An aspartate sits exposed on a helix of 40S ribosomal protein S12 from Synchytrium, its negative charge beside an oily patch of leucine and valine. That mixed surface is the target for a nanobody.

Target: MADEHEEVGEDVVEVAADAPAGPMSVEDALQEVLKKALVHDGLARGLRECVKALDRRQAHLCVLIETCTEKEYVKLVEALCKEHNINLIKYSDAKKLGEWVGLCKIDKEGNARKVVGCSCVVVKDFGEESEAKNILLDYVSNK

Starting nanobody: QVQLQESGGGLVQAGGSLRLSCAASGNISSSKWFGWYRQAPGKEREFVAAIHRRVPPMYADSVKGRFTISRDNAKNTVYLQMNSLKPEDTAVYYCASDLGEYWGQGTQVTVSS

Here is the predicted structure of the unmutated complex.
Amino acid sequence: MADEHEEVGEDVVEVAADAPAGPMSVEDALQEVLKKALVHDGLARGLRECVKALDRRQAHLCVLIETCTEKEYVKLVEALCKEHNINLIKYSDAKKLGEWVGLCKIDKEGNARKVVGCSCVVVKDFGEESEAKNILLDYVSNK
Amino acid sequence: QVQLQESGGGLVQAGGSLRLSCAASGNISSSKWFGWYRQAPGKEREFVAAIHRRVPPMYADSVKGRFTISRDNAKNTVYLQMNSLKPEDTAVYYCASDLGEYWGQGTQVTVSS
């Protein structure tokens, strides 16, 4: 009858485990936002590119995999995001992030393979407007 | 291209001090981050200290309060002032720029007991 344990998300991004009451989760919104930015060539991917984008004030959002990033780099990204008032999302799955931002090969069936993990992503340009963008930005703003 | 040259290493007794220098040259106008790392024989390279133009310097816990990183922009040189040295600080010290894209050849620091 009751089967509540599969609803528990393992989310390192300081996000409450209770999913938003709506059709799109914050994780789903993040994936869609990154997809739209990717097709618009609006991403910086990897620590060096992300730090450069932050330094150049080109960033609108930053996603960081804290557990896969050296401690000194984590603190640098945190400080730069604070200095520039950039929303910082901490996420836990570097392989999934890598897939979402196109660090993979696409087979002839359209499936991702040879995914390279990504430890840091900056959105420089969101691309097309979307409900996912509204959901994601509302969520990070209320934290 | 960025070239980094460390200097200032040597042999020093425990409790003593050394100042390491890292001279940067080449296309360094976009280089905002510099760091010091060290590697003892048979061990992995470990972070020591870093400096960035926009944020406070950072230090590994093992060196906080004893080491100070600083930068002279006019000379394009980064320094590591090492005080209260311990035998555990014995290592080859490497300067890095651009988050580890460029590295110097290293300078040996040996702290005798």

Every structure and binding effect here is inferred by computation, and none has been observed. Numbering is sequential along each chain, with no antibody scheme.

The aspartate is the target's Asp55, and the patch includes Leu47, Val51, Leu76 and Leu80. All substitutions are in the nanobody and are tested on the baseline, the best design so far.

## Design 1: Met58

Met58→Ile changes a CDR2 residue lying against the target's Lys75. Computed binding goes down. Isoleucine touches both Lys75 and Leu76, so the contacts don't explain the drop.

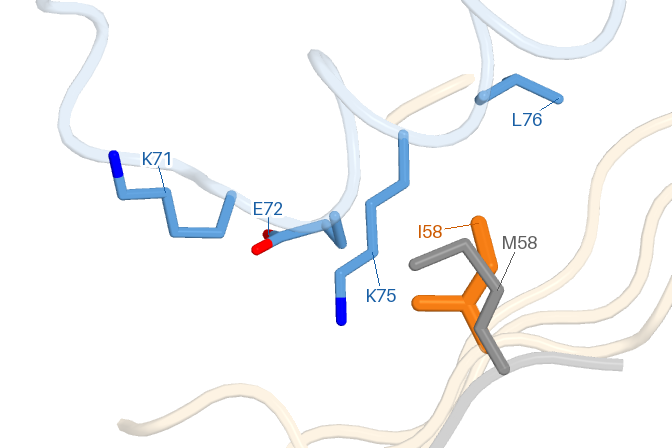
Met58→Ile near target Lys75 and Leu76, with the old side chain gray, the new one orange and target residues blue. Each close-up shows one of several predicted models, with close polar atoms joined by dashes; the description keeps to bonds found in a majority of the models.

## Design 2: Trp33 and Leu99

Trp33→Val shrinks a CDR1 residue resting on the target's Leu76, while Leu99→Ile reshapes a CDR3 residue nestled among its Leu47, Arg48, Val51 and Tyr73. The pair is less likely to bind, by the model. Valine only grazes the target, isoleucine loses Arg48, and the nanobody's Tyr37 no longer hydrogen-bonds to target Glu72. Either substitution could be responsible.

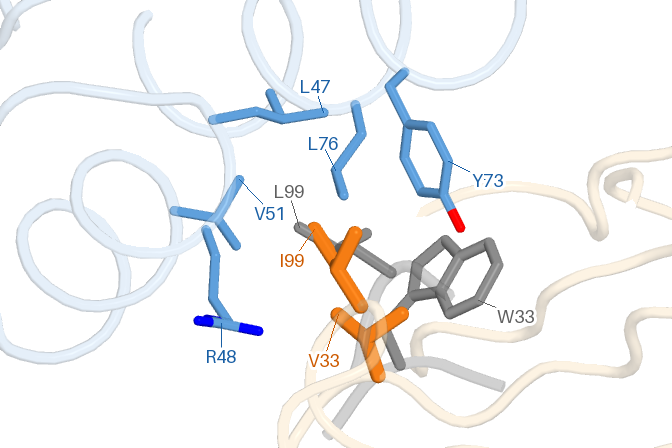
Trp33→Val and Leu99→Ile with target Leu47, Arg48, Val51, Tyr73 and Leu76.

## Design 3: Lys32

In CDR1, Lys32→Thr replaces a side chain leaning on the target's Asp55. Computed binding falls sharply, and no reliable pose emerges. Threonine, short and branched, may be poorly shaped to reach the aspartate.

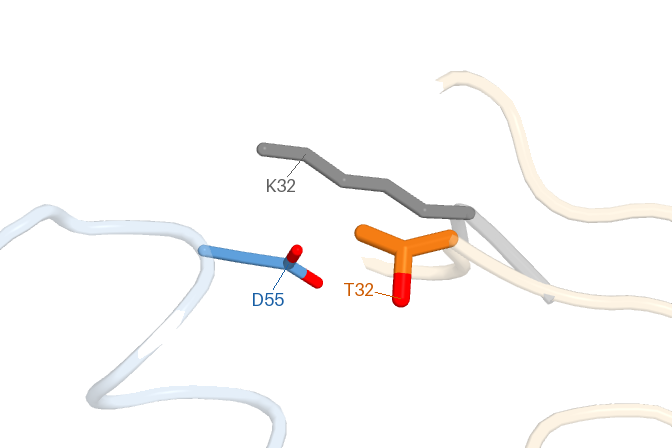
Lys32→Thr near target Asp55, with the variant laid onto the earlier pose.

## Design 4: His52 and Met58

His52→Asn alters a CDR2 residue that hydrogen-bonds to the target's Asp55 and touches Leu76; Met58→Gln alters the one against Lys75. By the model, this design is far less likely to bind. Its placement is uncertain, though both substitutions plausibly give up useful nonpolar surface.

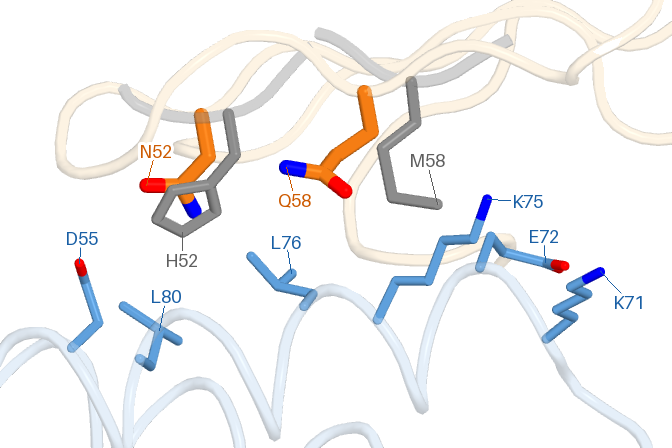
His52→Asn and Met58→Gln with target Asp55, Lys75 and Leu76.

## Design 5: Arg54 and Gly100

Arg54→Ser removes a CDR2 positive charge near the target's Arg57. Gly100→Lys adds one in CDR3, where glycine skims target Arg48 and Tyr73. Computed binding goes up, and both join the baseline. Serine brushes Leu80 and Glu83, while lysine lies along Tyr73 and forms a salt bridge with the target's Glu70. Less repulsion, new attraction or both could explain the gain.

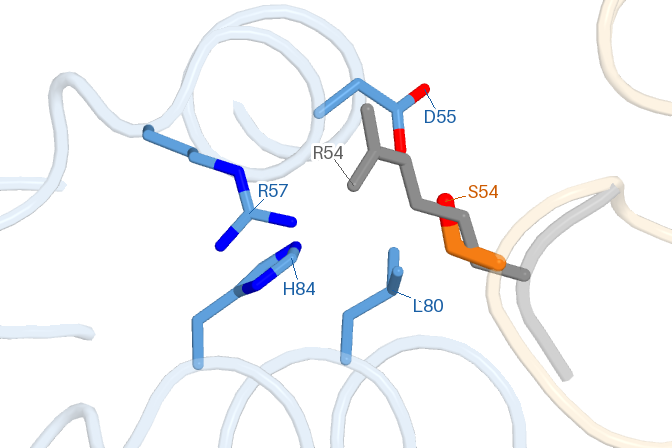
Arg54→Ser with target Asp55, Arg57, Leu80 and His84.

## Design 6: Met58 and Leu99

Met58→Tyr and Leu99→Tyr put rings where methionine meets target Lys75 and Leu76, and where leucine sits among Leu47, Arg48, Val51 and Tyr73. The result is much less likely to bind, by the model. Tyr58 hydrogen-bonds to the target's Glu72 backbone and Tyr99 to its Asp55, but the Leu47 contact goes, as does the backbone hydrogen bond from nanobody Asp98 to Arg48. The new bonds may not make up for a poorer fit.

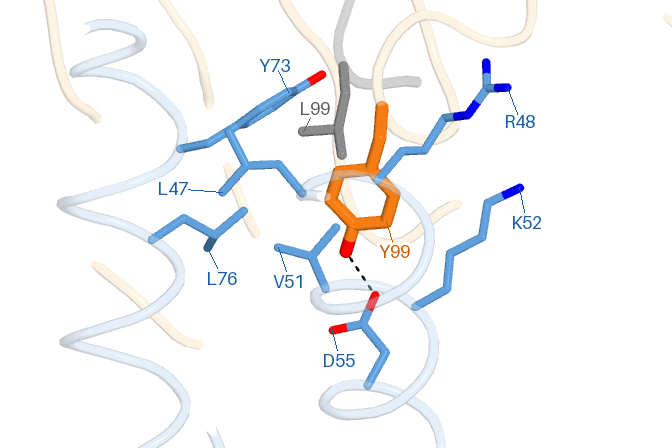
Leu99→Tyr among target Leu47, Arg48, Val51, Asp55 and Tyr73.

## Design 7: Asp98 and Lys100

Asp98→Val and Lys100→Val replace CDR3 residues that make, respectively, the backbone hydrogen bond to target Arg48 and the salt bridge to Glu70. Computed binding drops steeply, with no dependable pose. Valine cannot pair with either charge, which may account for it.

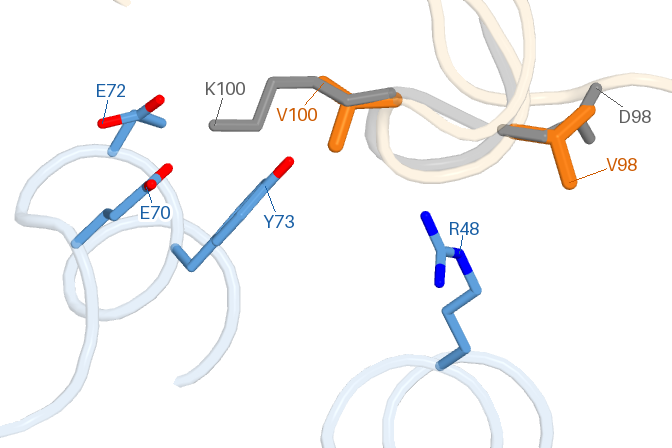
Asp98→Val and Lys100→Val near target Arg48 and Glu70, with the variant laid onto the earlier pose.

## Design 8: Val55 and Lys100

Val55→Ile enlarges a CDR2 residue seated on the target's Ala79 and Leu80, and Lys100→Gly removes the partner of Glu70. The model finds this design far less likely to bind. Isoleucine trades Leu80 for Leu76, and glycine only skims Arg48. The shifted packing and missing salt bridge are both suspects.

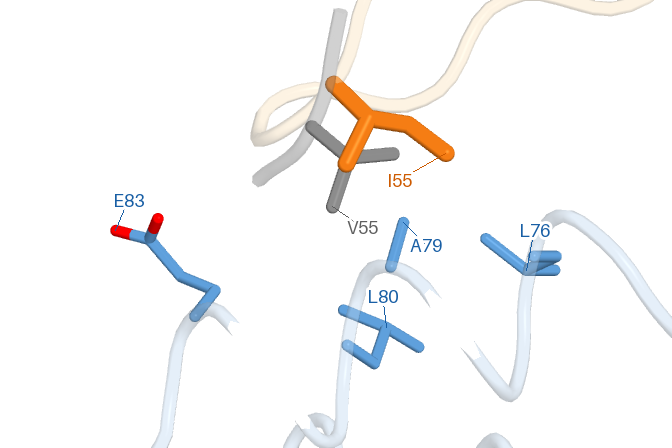
Val55→Ile with target Leu76, Ala79 and Leu80.

## Design 9: Ser54 and Glu101

Ser54→Lys and Glu101→Gln change two lightly engaged residues, one near target Leu80 and Glu83, the other in CDR3 near Arg48. Computed binding declines. Glutamine rests on Arg48 without a complementary charge, while lysine touches the target's His84 and brings positive charge back toward Arg57. Both are plausible electrostatic costs.

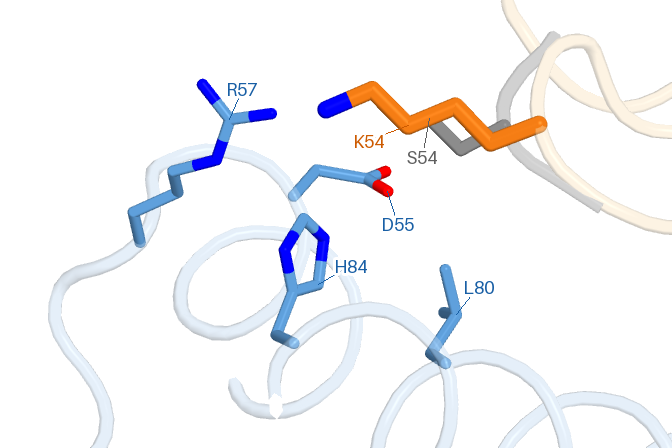
Ser54→Lys with target Arg57, Leu80 and His84.

## Design 10: Val55 and Lys100

Val55→Ile, at the contact with target Ala79 and Leu80, now comes with Lys100→Asn, at the bridge to Glu70. Computed binding goes down a long way. Isoleucine again leaves Leu80, and asparagine hydrogen-bonds to target Tyr73 but makes no salt bridge. Isoleucine's own effect remains unclear, since both designs containing it also lack Lys100.

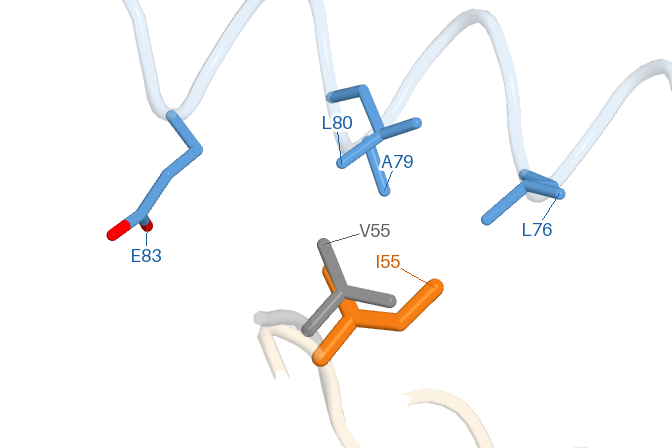
Val55→Ile beside target Leu76, Ala79, Leu80 and Glu83.

## Design 11: Val55

Val55→Tyr alone puts an aromatic ring at the contact with target Ala79 and Leu80. This nanobody is much less likely to bind, by the model, and finds no convincing pose. The ring is probably too bulky here.

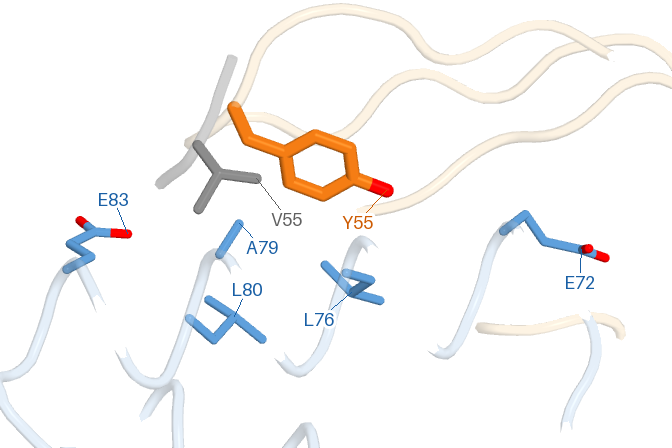
Val55→Tyr near target Leu76, Ala79 and Leu80.

## Design 12: Leu99

Leu99→Tyr is now tested alone, among the target's Leu47, Arg48, Val51 and Tyr73. Computed binding plunges. Tyrosine hydrogen-bonds to target Asp55 and new salt bridges form elsewhere, yet it misses Leu47. The nanobody's Val55 also leaves Leu80, and Asp98 loses its bond to Arg48. The larger ring seems to unsettle the wider interface.

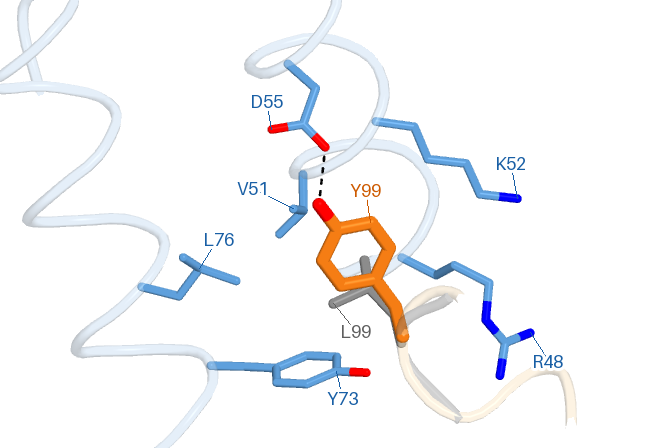
Leu99→Tyr with target Arg48, Val51, Asp55 and Tyr73, the old binder laid onto the new pose.

## Design 13: Val55

Val55→Pro offers the target's Ala79 and Leu80 another compact side chain. By the model, it is less likely to bind. Proline keeps both contacts, but the nanobody's Lys32 comes away from target Asp55. A stiffer loop may shift how the nanobody sits.

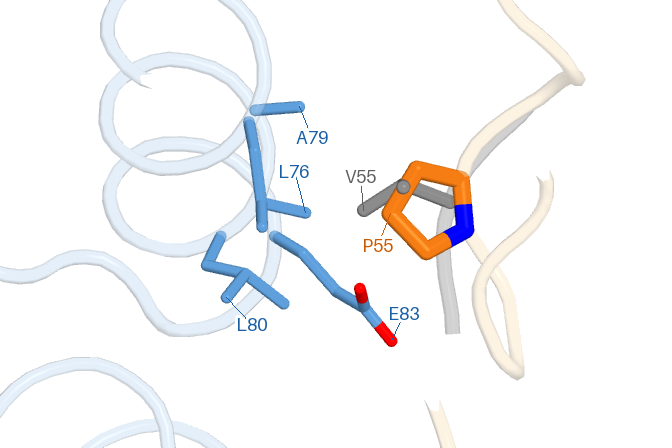
Val55→Pro against target Ala79 and Leu80.

## Design 14: Lys32

Lys32→Asn puts a neutral amide where lysine rests on the target's Asp55. Computed binding rises, making this the new baseline. Asparagine hydrogen-bonds to the aspartate, and nanobody Trp33 settles against Leu76, although Leu99 loses a backbone bond to Arg48. A well-placed hydrogen bond appears to be worth more here than a nearby opposite charge.

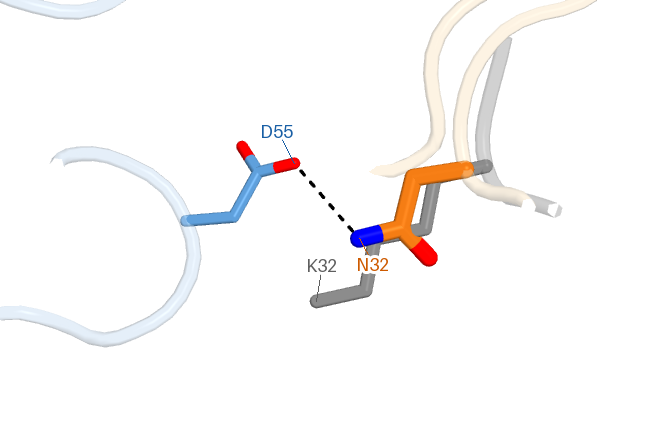
Lys32→Asn beside target Asp55.

## Design 15: Asn32 and Glu101

Asn32→Gln lengthens the amide bonded to target Asp55, and Glu101→His replaces an acid that now forms a salt bridge with Arg48. The combination is far less likely to bind, by the model. Both new residues touch their partners without those polar bonds. Nanobody Asp98 takes over the bridge to Arg48, apparently too little compensation.

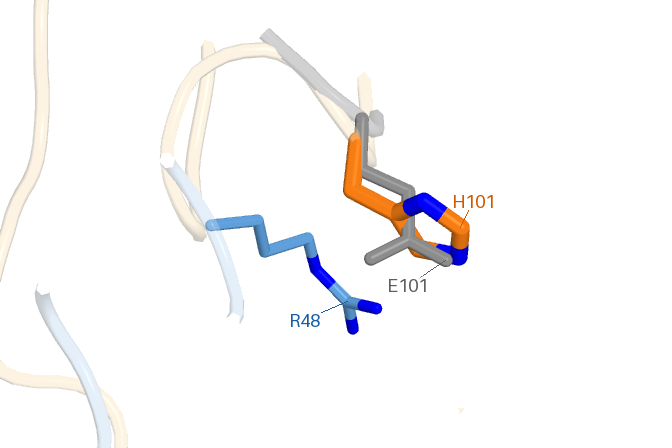
Glu101→His beside target Arg48.

## Design 16: Arg53

Arg53→Ser shortens a CDR2 residue with no lasting target contact. Computed binding is about unchanged, and the baseline keeps arginine. Serine makes no consistent contact either, which probably explains the indifference.

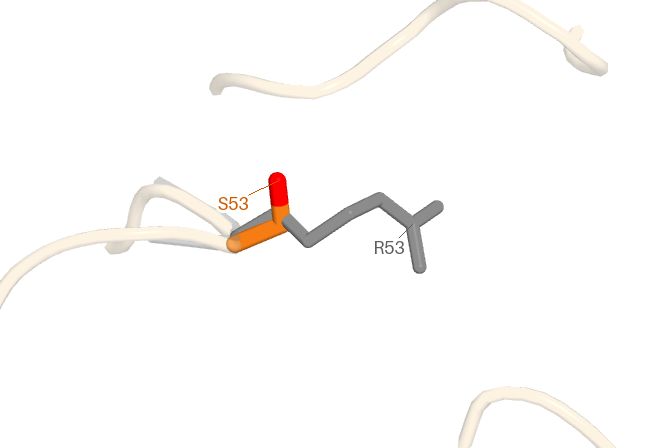
Arg53→Ser, with no target residue close enough to draw.

## Design 17: Val55

Val55→Arg brings a long, charged side chain to the target's Ala79 and Leu80. Computed binding goes down heavily, and no pose can be trusted. As with tyrosine, size is a likely problem, perhaps compounded by charge against a nonpolar patch.

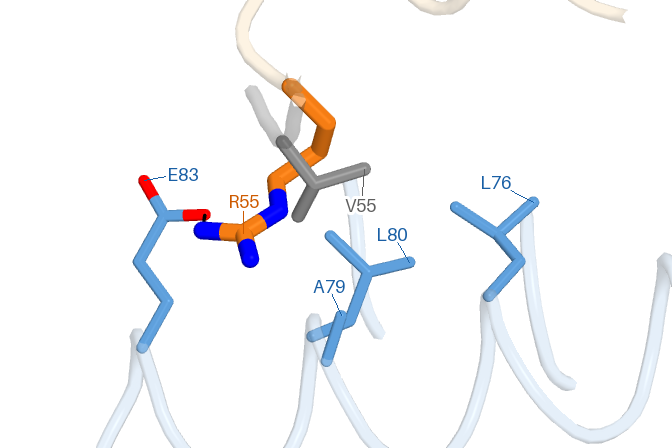
Val55→Arg near target Ala79, Leu80 and Glu83.

## Design 18: Asn32 and His52

Asn32→Asp and His52→Tyr change both residues that hydrogen-bond to the target's Asp55. The model rates this design less likely to bind. Asp32 drops out of contact, plausibly repelled by the like charge. Tyr52 keeps its hydrogen bond and spreads over target Val51, Leu76 and Leu80, but nanobody Trp33 and Val55 lose packing, perhaps crowded out.

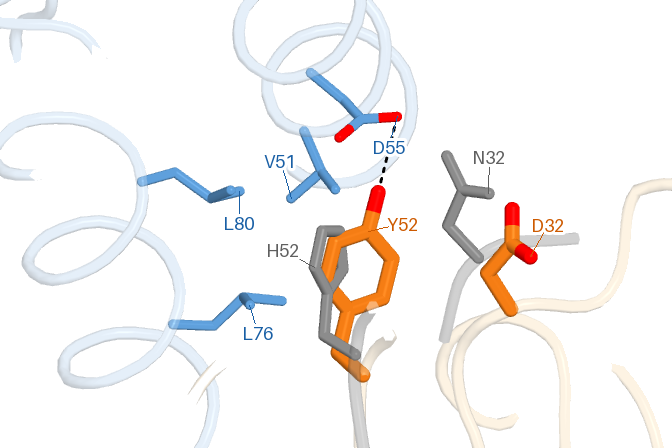
Asn32→Asp and His52→Tyr with target Val51, Asp55, Leu76 and Leu80.

## What the predictions favor

The best overall is design 14, carrying Lys32→Asn, Arg54→Ser and Gly100→Lys. By the model, it is far more likely to bind than the starting nanobody, with moderate confidence in its interface.

Final nanobody: QVQLQESGGGLVQAGGSLRLSCAASGNISSSNWFGWYRQAPGKEREFVAAIHRSVPPMYADSVKGRFTISRDNAKNTVYLQMNSLKPEDTAVYYCASDLKEYWGQGTQVTVSS

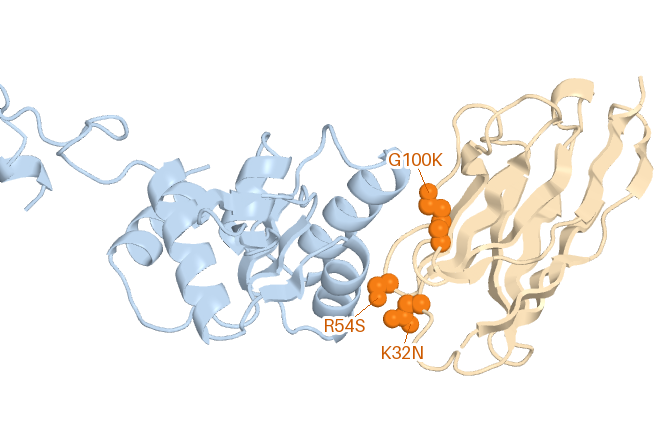
The final complex, with the target pale blue, the nanobody pale orange and side chains that differ from the start as orange spheres.

The predictions favor closely fitted nonpolar side chains over the target's helices: Leu99 among Leu47, Val51 and Tyr73, Val55 on Ala79 and Leu80, Trp33 on Tyr73 and Leu76, and Met58 on Lys75 and Leu76.

Around them, the target's charges need partners. Its Asp55 takes hydrogen bonds from Asn32 and His52, Glu70 pairs with Lys100, and Arg48 meets Glu101 and a backbone bond from Asp98. The framework's Tyr37 and Phe47 meet target Glu72, though neither is varied here.

On the nanobody, the predictions argue against large side chains at 55, tyrosine at 99, threonine at 32 and isoleucine at 58. Paired substitutions suggest, less firmly, avoiding positive charge at 54, negative charge at 32 and the loss of Lys100.